Single-residue edits of an antibody Fv modelled against arsenate reductase

The target was a gammaproteobacterial arsenate reductase (glutaredoxin), possibly a single domain of it: MKIYFNPNCSKCRHAVAQLDENGTEYEVVRYLEDPISPAEVSDLIDMLADPLEDLVRKDQHFRDLGLVASDYLTKEAVVSLLSTHPKLMQRPIIVRDGVAAIARTPEKVEELAS

The starting binder was an antibody Fv: VH: QVQLVQSGAEVKKPGSSVKVSCKASGGTYVSNGVSWVRQAPGQGLEWMGWISPLVGYTNYAQKFQGRVIITADESSNTAYMELNSLKSEDTAVYYCAKVGRKKRKKKKGGKGERSGIWGQGTMVTVSS VL: DIVLTQTPLSLPVSLGDQASISCRSSQSVGKNKVYNALHWYLQKPGQSPKLLIYKISNRDSGVPDRFSGSGSGTDFTLKISRVEAEDLGVYFCSQTNIDKGHTFGAGTKLELK

In silico complex, binder last:
């Protein structure tokens, strides 16, 4: 099981703490420190259980880049965006048994860890 | 055998510091989280804090903020708890604890069996 | 801080009796925005605490089935269907909250009459 992790994100720290509390073994992917390839972003999208548009954060950084949300509804557009601007990737992402999901609640983390 | 083995008993003077070690062995690792708990003589259990070394995250009980430092050395598979500015009220048995999974034989489906693991405890006596 | 209140603080029994220990939390456990859980421990004289029940009702590895946990919200119970001599000691409930930290109840001493 892998977790895509940002240390500055409280949801990421909470997810890892919950996994530790449950004794779940996992591998940490620090995608902001060790950049992920376009191929790895493509593989995440192929496994993603959530809507594709949820993978892209539409925060102040997104707006500062002058981006428009409707331009990022296809796999190819999202791969291009997230491989050049990894801070825009929603997190944490848990990958297990060929399924990737955005895990921002205790219930979602529990479902993906079980 | 999965276990946590702690350093030996210590006698300290008020105002000094103590550092207790907790070595994991037998297929469990400090890298996926260690908690520290103490018990004063004749009293209940008191949580001090925890570390998640894989993500570099620590959380300390408010009572110990500023006096406790919890660290881990993944290369030696050892966690540490340091308590500074010792007082007589800090006389206690100090425990490390974690959650681990014991591997079942080849027959079980998937995950190892969950197991709570505690060290043997380290008596720290603070007296003049 | 999350307070856990155990009752009774002392529980005298005869071997073979059923025993019941209550734990009440100042805050709800389970189904929260921040993960939390409730656990039960036994500490025998001169020993480290030993986990019995995790996440309200799950027995830890090697715990006999005469131990059961139940409850929801703020009210939780540990039951021992037939007390054996090896069950004597102090029982603690505990809660884990990944944001606010862990707390323990004051303990319940299970002892022979």
């Amino acid at each position: 099981m892998k977790i895509y992790f940002n240390p500055n994100c409280s949801k990421c720290r909470h997810a890892v703490a919950q996994l530790d509390e449950n004794g779940t073994e996992y591998e940490v992917v620090r995608y902001l420190e060790d950049p992920i390839s376009p191929a790895e972003v493509s593989d995440l999208i192929d496994m993603l259980a959530d809507p594709l548009e949820d993978l892209v954060r539409k925060d102040q950084h997104f707006r500062d880049l002058g981006l428009v949300a409707s331009d990022y509804l296809t796999k190819e557009a999202v791969v291009s965006l997230l491989s050049t601007h990894p801070k825009l990737m929603q997190r944490p992402i848990i990958v297990r048994d060929g399924v990737a999901a955005i895990a921002r609640t205790p219930e979602k983390v529990e479902e993906l860890a079980s | 055998q999965v276990q946590l083995v702690q350093s030996g008993a210590e006698v300290k003077k008020p105002g000094s510091s103590v550092k207790v070690s907790c070595k994991a062995s037998g297929g469990t690792y400090v890298s996926n989280g260690v908690s520290w708990v103490r018990q004063a003589p004749g009293q209940g259990l008191e949580w001090m804090g925890w570390i998640s070394p894989l993500v570099g995250y620590t959380n300390y009980a408010q009572k110990f903020q500023g006096r406790v430092i919890i660290t881990a050395d993944e290369s030696s598979n050892t966690a540490y708890m340091e308590l500074n500015s010792l007082k007589s009220e800090d006389t206690a048995v100090y425990y490390c604890a974690k959650v681990g999974r014991k591997k079942r034989k080849k027959k079980k489906g998937g995950k190892g069996e969950r197991s709570g693991i505690w060290g043997q405890g380290t008596m720290v006596t603070v007296s003049s | 801080d999350i307070v856990l209140t155990q009752t009774p603080l002392s529980l005298p029994v005869s071997l073979g009796d059923q025993a019941s220990i209550s734990c009440r939390s100042s805050q709800s456990v389970g189904k929260n925005k921040v993960y939390n859980a409730l656990h039960w421990y036994l500490q025998k004289p001169g020993q480290s605490p030993k986990l019995l029940i995790y996440k309200i009702s799950n027995r830890d590895s090697g715990v006999p089935d005469r131990f059961s946990g139940s409850g929801s919200g703020t009210d939780f119970t540990l039951k021992i269907s037939r007390v054996e001599a090896e069950d004597l000691g102090v029982y603690f409930c505990s809660q884990t909250n990944i944001d606010k930290g862990h707390t323990f109840g004051a303990g319940t001493k299970l002892e022979l009459k």

Binder residues carry the prefix H: or L: for the heavy or light chain, while target residues have none. Numbering is sequential along each chain rather than by an antibody convention. All structures, and all verdicts on whether an edit strengthened, weakened or maintained binding, came from computation rather than measurement.

The site comprised a helical stretch from R13 to N22, the loop following it, strand residue V28 with nearby F5 and R30, and helical residues P106, E107 and E110. CDR-H2 lay over the region around V16, Y26 and V28, CDR-H3 approached E21 to G23, and the light chain faced the helices. Each trial edited the best design so far, termed the incumbent, and was compared with it.

In trial 1, the H:R114->L variant was predicted to bind far less tightly than the incumbent. This CDR-H3 arginine had hydrogen-bonded to the backbone of E21, which a leucine side chain cannot do. The variant could not be placed reliably on the target, so the loss of that bond remained only a possible cause.

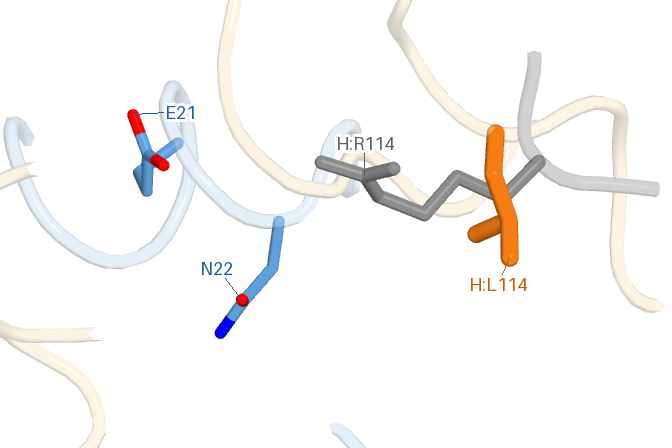
H:R114->L near E21 and N22, overlaid on the earlier pose, with the old side chain gray, the new one orange and target residues blue. Each close-up shows one of several predicted models, with close polar atoms joined by dashes; the text goes by what most predictions agree on, which may be fewer bonds.

With H:R101->L in trial 2, predicted affinity fell sharply. The arginine, also in CDR-H3, had hydrogen-bonded to the backbone of N22 and G23, whereas leucine only grazed E21 and G23. The binder shifted, losing the packing of H:W50 on A17 and H:V99 on G23 and the bond from L:Y35 to N22. Polar contacts at this loop probably helped to fix its orientation.

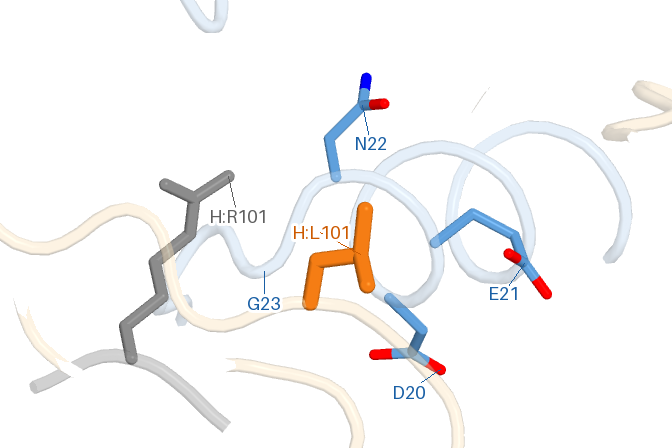
H:R101->L beside D20, E21, N22 and G23, shown in the variant's pose.

In trial 3, L:V34->Y pushed modelled binding steeply downward. The CDR-L1 valine had lightly brushed H14 and P106. Tyrosine packed on H14, and H:N32 gained a bond to the T24 backbone, but neighbouring L:Y35 lost its hydrogen bond to N22. The larger ring may have disturbed how its neighbour sat.

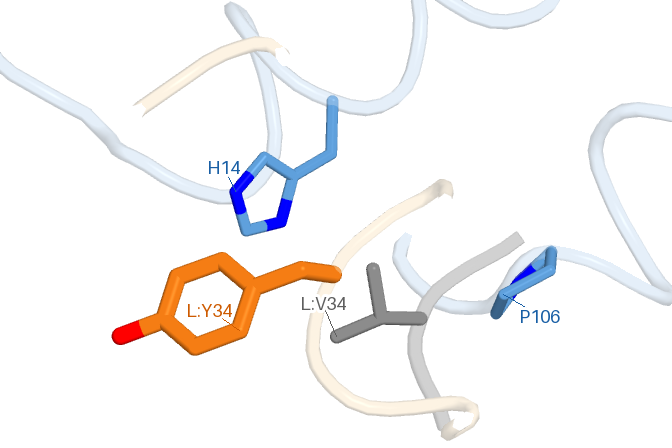
L:V34->Y with H14 and P106.

The H:L54->I variant of trial 4 was expected to bind about as tightly as the incumbent and was not retained. This CDR-H2 position exchanged packing on Y26 for packing on V28 and kept its backbone hydrogen bond to R30. Either isomer apparently suited this hydrophobic patch.

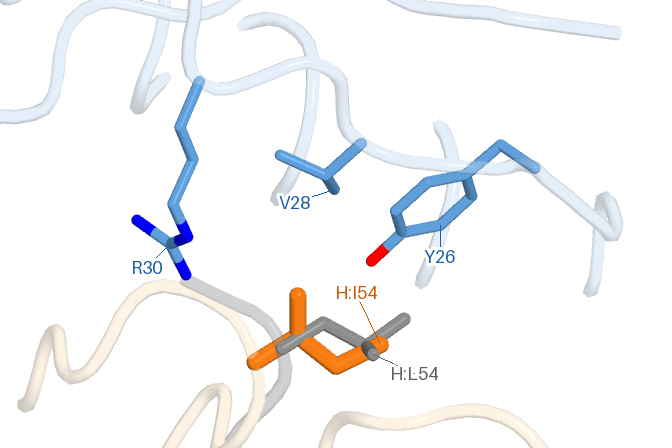
H:L54->I with Y26, V28 and R30.

When the binder carried L:Y35->Q in trial 5, its computed affinity dropped greatly. The CDR-L1 tyrosine had packed on Q18, E21 and P106 and hydrogen-bonded to N22. Glutamine kept only the packing on P106, which L:V34 now joined. Although able to form hydrogen bonds, it presumably lacked the breadth and reach to bridge the two helices.

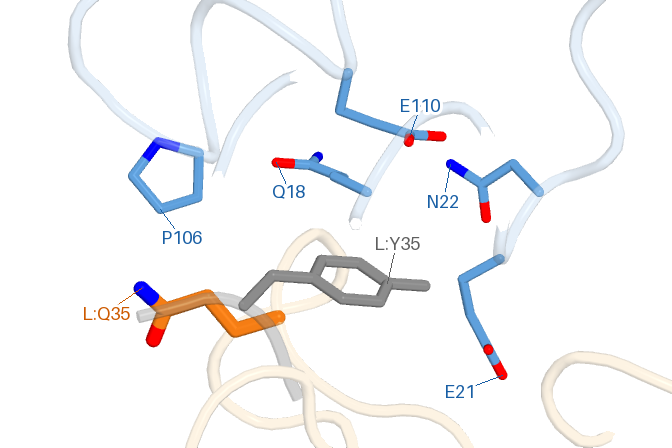
L:Y35->Q among Q18, E21, N22, P106 and E110.

In trial 6, L:D99->V left predicted binding essentially unchanged, and the incumbent stayed. The CDR-L3 aspartate had both packed on H14 and hydrogen-bonded to it, while valine only packed. The bond may have contributed little, as is common where water competes for polar groups.

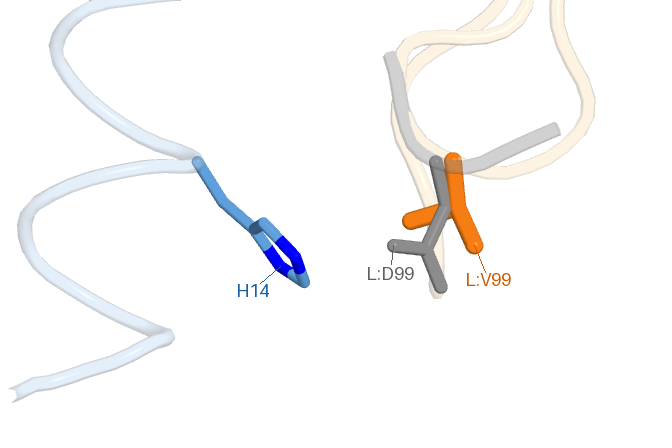
L:D99->V next to H14.

The H:R101->P variant of trial 7 was predicted to bind less tightly than the incumbent. Proline packed on N22 but could not replace the arginine's bonds to the target backbone. H:Y57 lost its packing on R13, H:V99 its packing on G23, and H:R114 its bond to E21. As with leucine, a nonpolar side chain seemed to loosen contacts beyond its own, although the penalty was smaller.

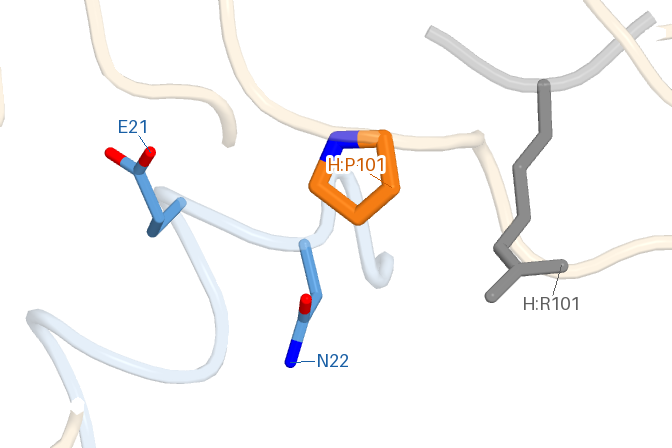
H:R101->P beside E21 and N22, shown in the variant's pose.

With L:V34->I in trial 8, expected affinity fell markedly. Isoleucine packed on Q18 and P106, and L:Y35 gained packing on H14. However, L:Y35 again lost its bond to N22, and the salt bridge from L:K55 in CDR-L2 to E110 broke. Both enlargements of the valine thus added packing at the expense of nearby polar contacts, suggesting little spare room.

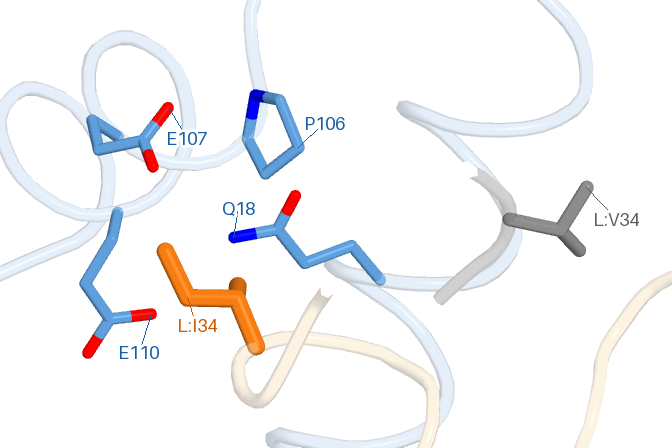
L:V34->I with Q18, P106, E107 and E110, shown in the variant's pose.

In trial 9, L:I98->V pushed modelled binding upward, and the variant became the incumbent. Valine preserved this CDR-L3 position's packing on H14 and A17 with one carbon fewer. Elsewhere, H:R101 gave up its bond to the G23 backbone and formed a salt bridge with E25. The smaller residue may have let the binder settle better against the helix, although the local contacts did not explain the gain.

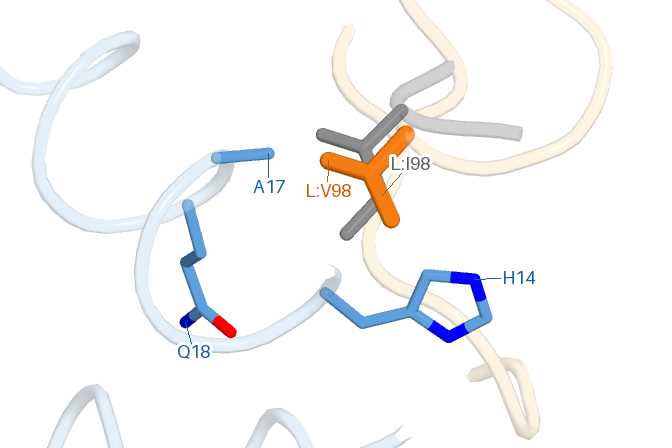
L:I98->V with H14, A17 and Q18.

The L:H39->A variant of trial 10 was computed to bind much less tightly than the new incumbent. The CDR-L1 histidine had hydrogen-bonded to E21, whereas alanine made no lasting contact. The binder moved, and the bond from H:S52 to D20 and the salt bridge to E25 were among the losses. New contacts, including a salt bridge from L:D99 to R13, did not compensate. The histidine probably helped to anchor the light chain on E21.

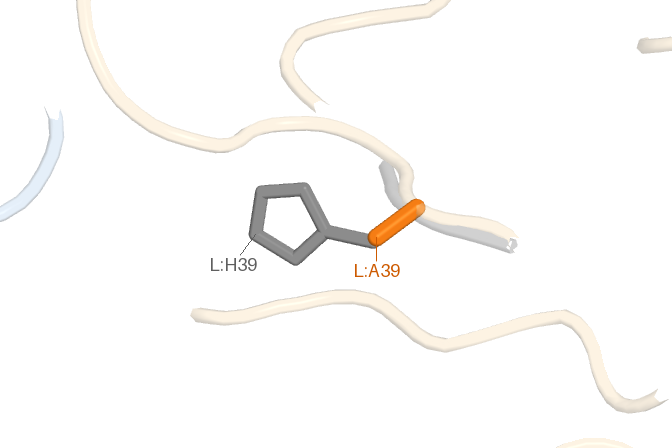
L:H39->A in the variant's pose, with no target residue near enough to be drawn.

When the binder carried H:N32->R in trial 11, predicted affinity declined steeply. The CDR-H1 asparagine had made only glancing contact with D20. Arginine hydrogen-bonded to Y26 rather than pairing with that acid, and the binder was displaced. H:L54 lost its bond to R30, H:R101 its salt bridge to E25, and H:R114 its bond to E21. The long side chain was probably hard to accommodate in the existing arrangement.

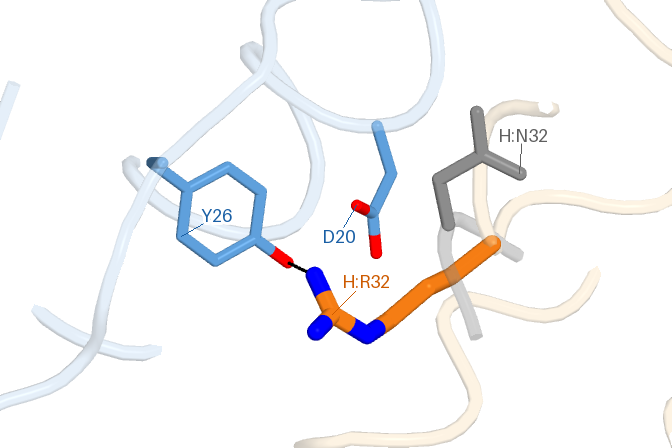
H:N32->R with D20 and Y26.

In trial 12, H:R101->M drove modelled binding far downward. In this incumbent the arginine packed on E25 and paired with its charge, whereas methionine merely skimmed E21. The binder shifted, and H:W50, H:V99 and H:R114 lost their contacts with A17, G23 and E21, respectively. Together with leucine and proline, this suggested that the charged, hydrogen-donating tip of arginine mattered, and that a long flexible chain was not enough.

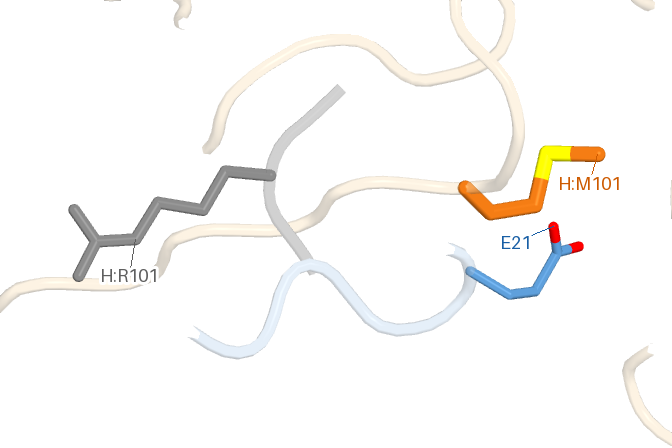
H:R101->M near E21, shown in the variant's pose.

The L:K31->N variant of trial 13 was predicted to bind about as well as the incumbent and was not kept. The CDR-L1 lysine had only just reached E107, and asparagine made no persistent contact. Opposite charges in such loose proximity apparently added little.

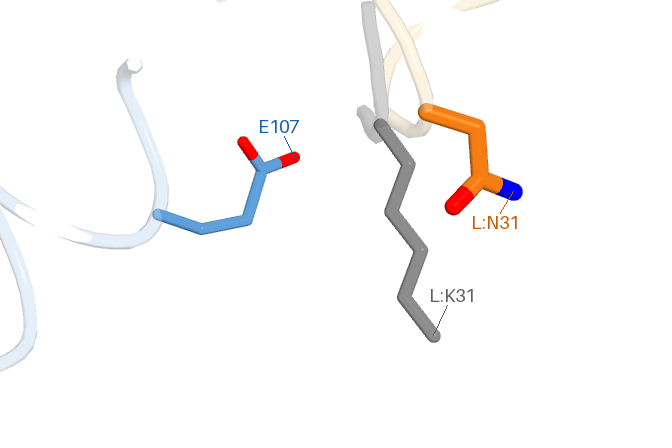
L:K31->N near E107.

With H:G100->T in trial 14, predicted affinity rose, and the variant replaced the incumbent. The CDR-H3 glycine had been in marginal contact with G23, and threonine had no stable contact with the target. Adjacent H:R101, however, traded its E25 salt bridge for a hydrogen bond to the N22 backbone. Threonine allows fewer backbone conformations than glycine and may have helped indirectly by steadying the loop.

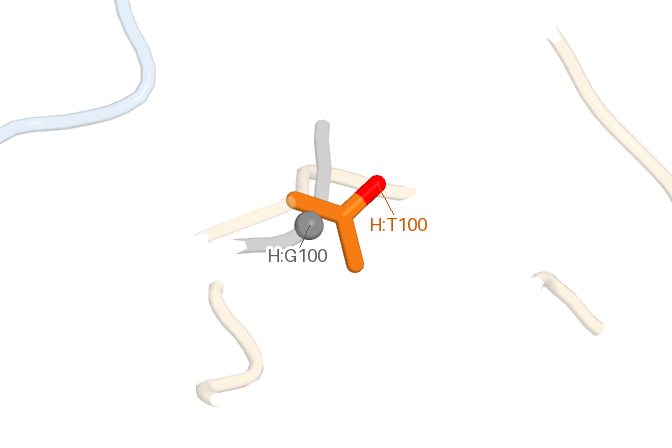
H:G100->T, with no target residue near enough to be drawn.

The best design carried H:G100->T + L:I98->V, had a confidently modelled interface and was predicted to bind more tightly than the start: VH: QVQLVQSGAEVKKPGSSVKVSCKASGGTYVSNGVSWVRQAPGQGLEWMGWISPLVGYTNYAQKFQGRVIITADESSNTAYMELNSLKSEDTAVYYCAKVTRKKRKKKKGGKGERSGIWGQGTMVTVSS VL: DIVLTQTPLSLPVSLGDQASISCRSSQSVGKNKVYNALHWYLQKPGQSPKLLIYKISNRDSGVPDRFSGSGSGTDFTLKISRVEAEDLGVYFCSQTNVDKGHTFGAGTKLELK

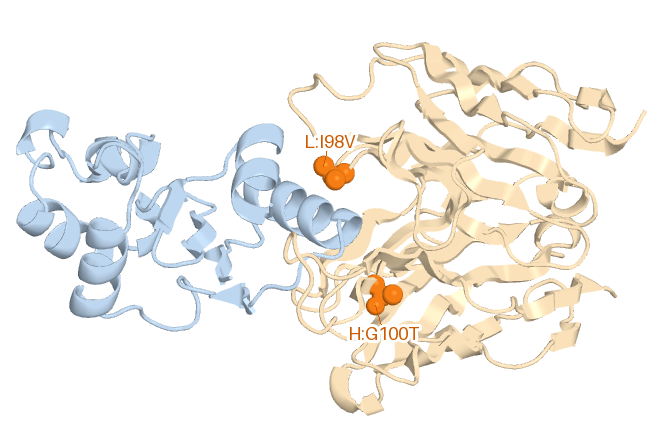
The final complex, with the target pale blue, the binder pale orange and the side chains of H:G100->T + L:I98->V as orange spheres.

Overall, the predictions favored a binder that engaged E21, N22 and the following loop through well-placed polar groups. They favored arginine at H:101, histidine at L:39 to bond with E21, and tyrosine at L:35 to span the helices and bond with N22. Arginine was also preferred to leucine at H:114, though less securely, since its bond to E21 was not among the final contacts. Around this core, H:54 accepted leucine or isoleucine, valine was preferred to isoleucine at L:98 against H14 and A17, and threonine to glycine at H:100. The packing of H:W50, H:V55 and H:Y57 and the polar contacts of H:S52, L:K55 and L:T96 were present in the final design but were never tested by editing those residues. L:D99 and L:K31 each tolerated a neutral replacement. The predictions disfavored nonpolar substitutes for the two arginines, removal of the L:Y35 or L:H39 rings, and added bulk at L:34 or H:32, where new local contacts came at the cost of established ones.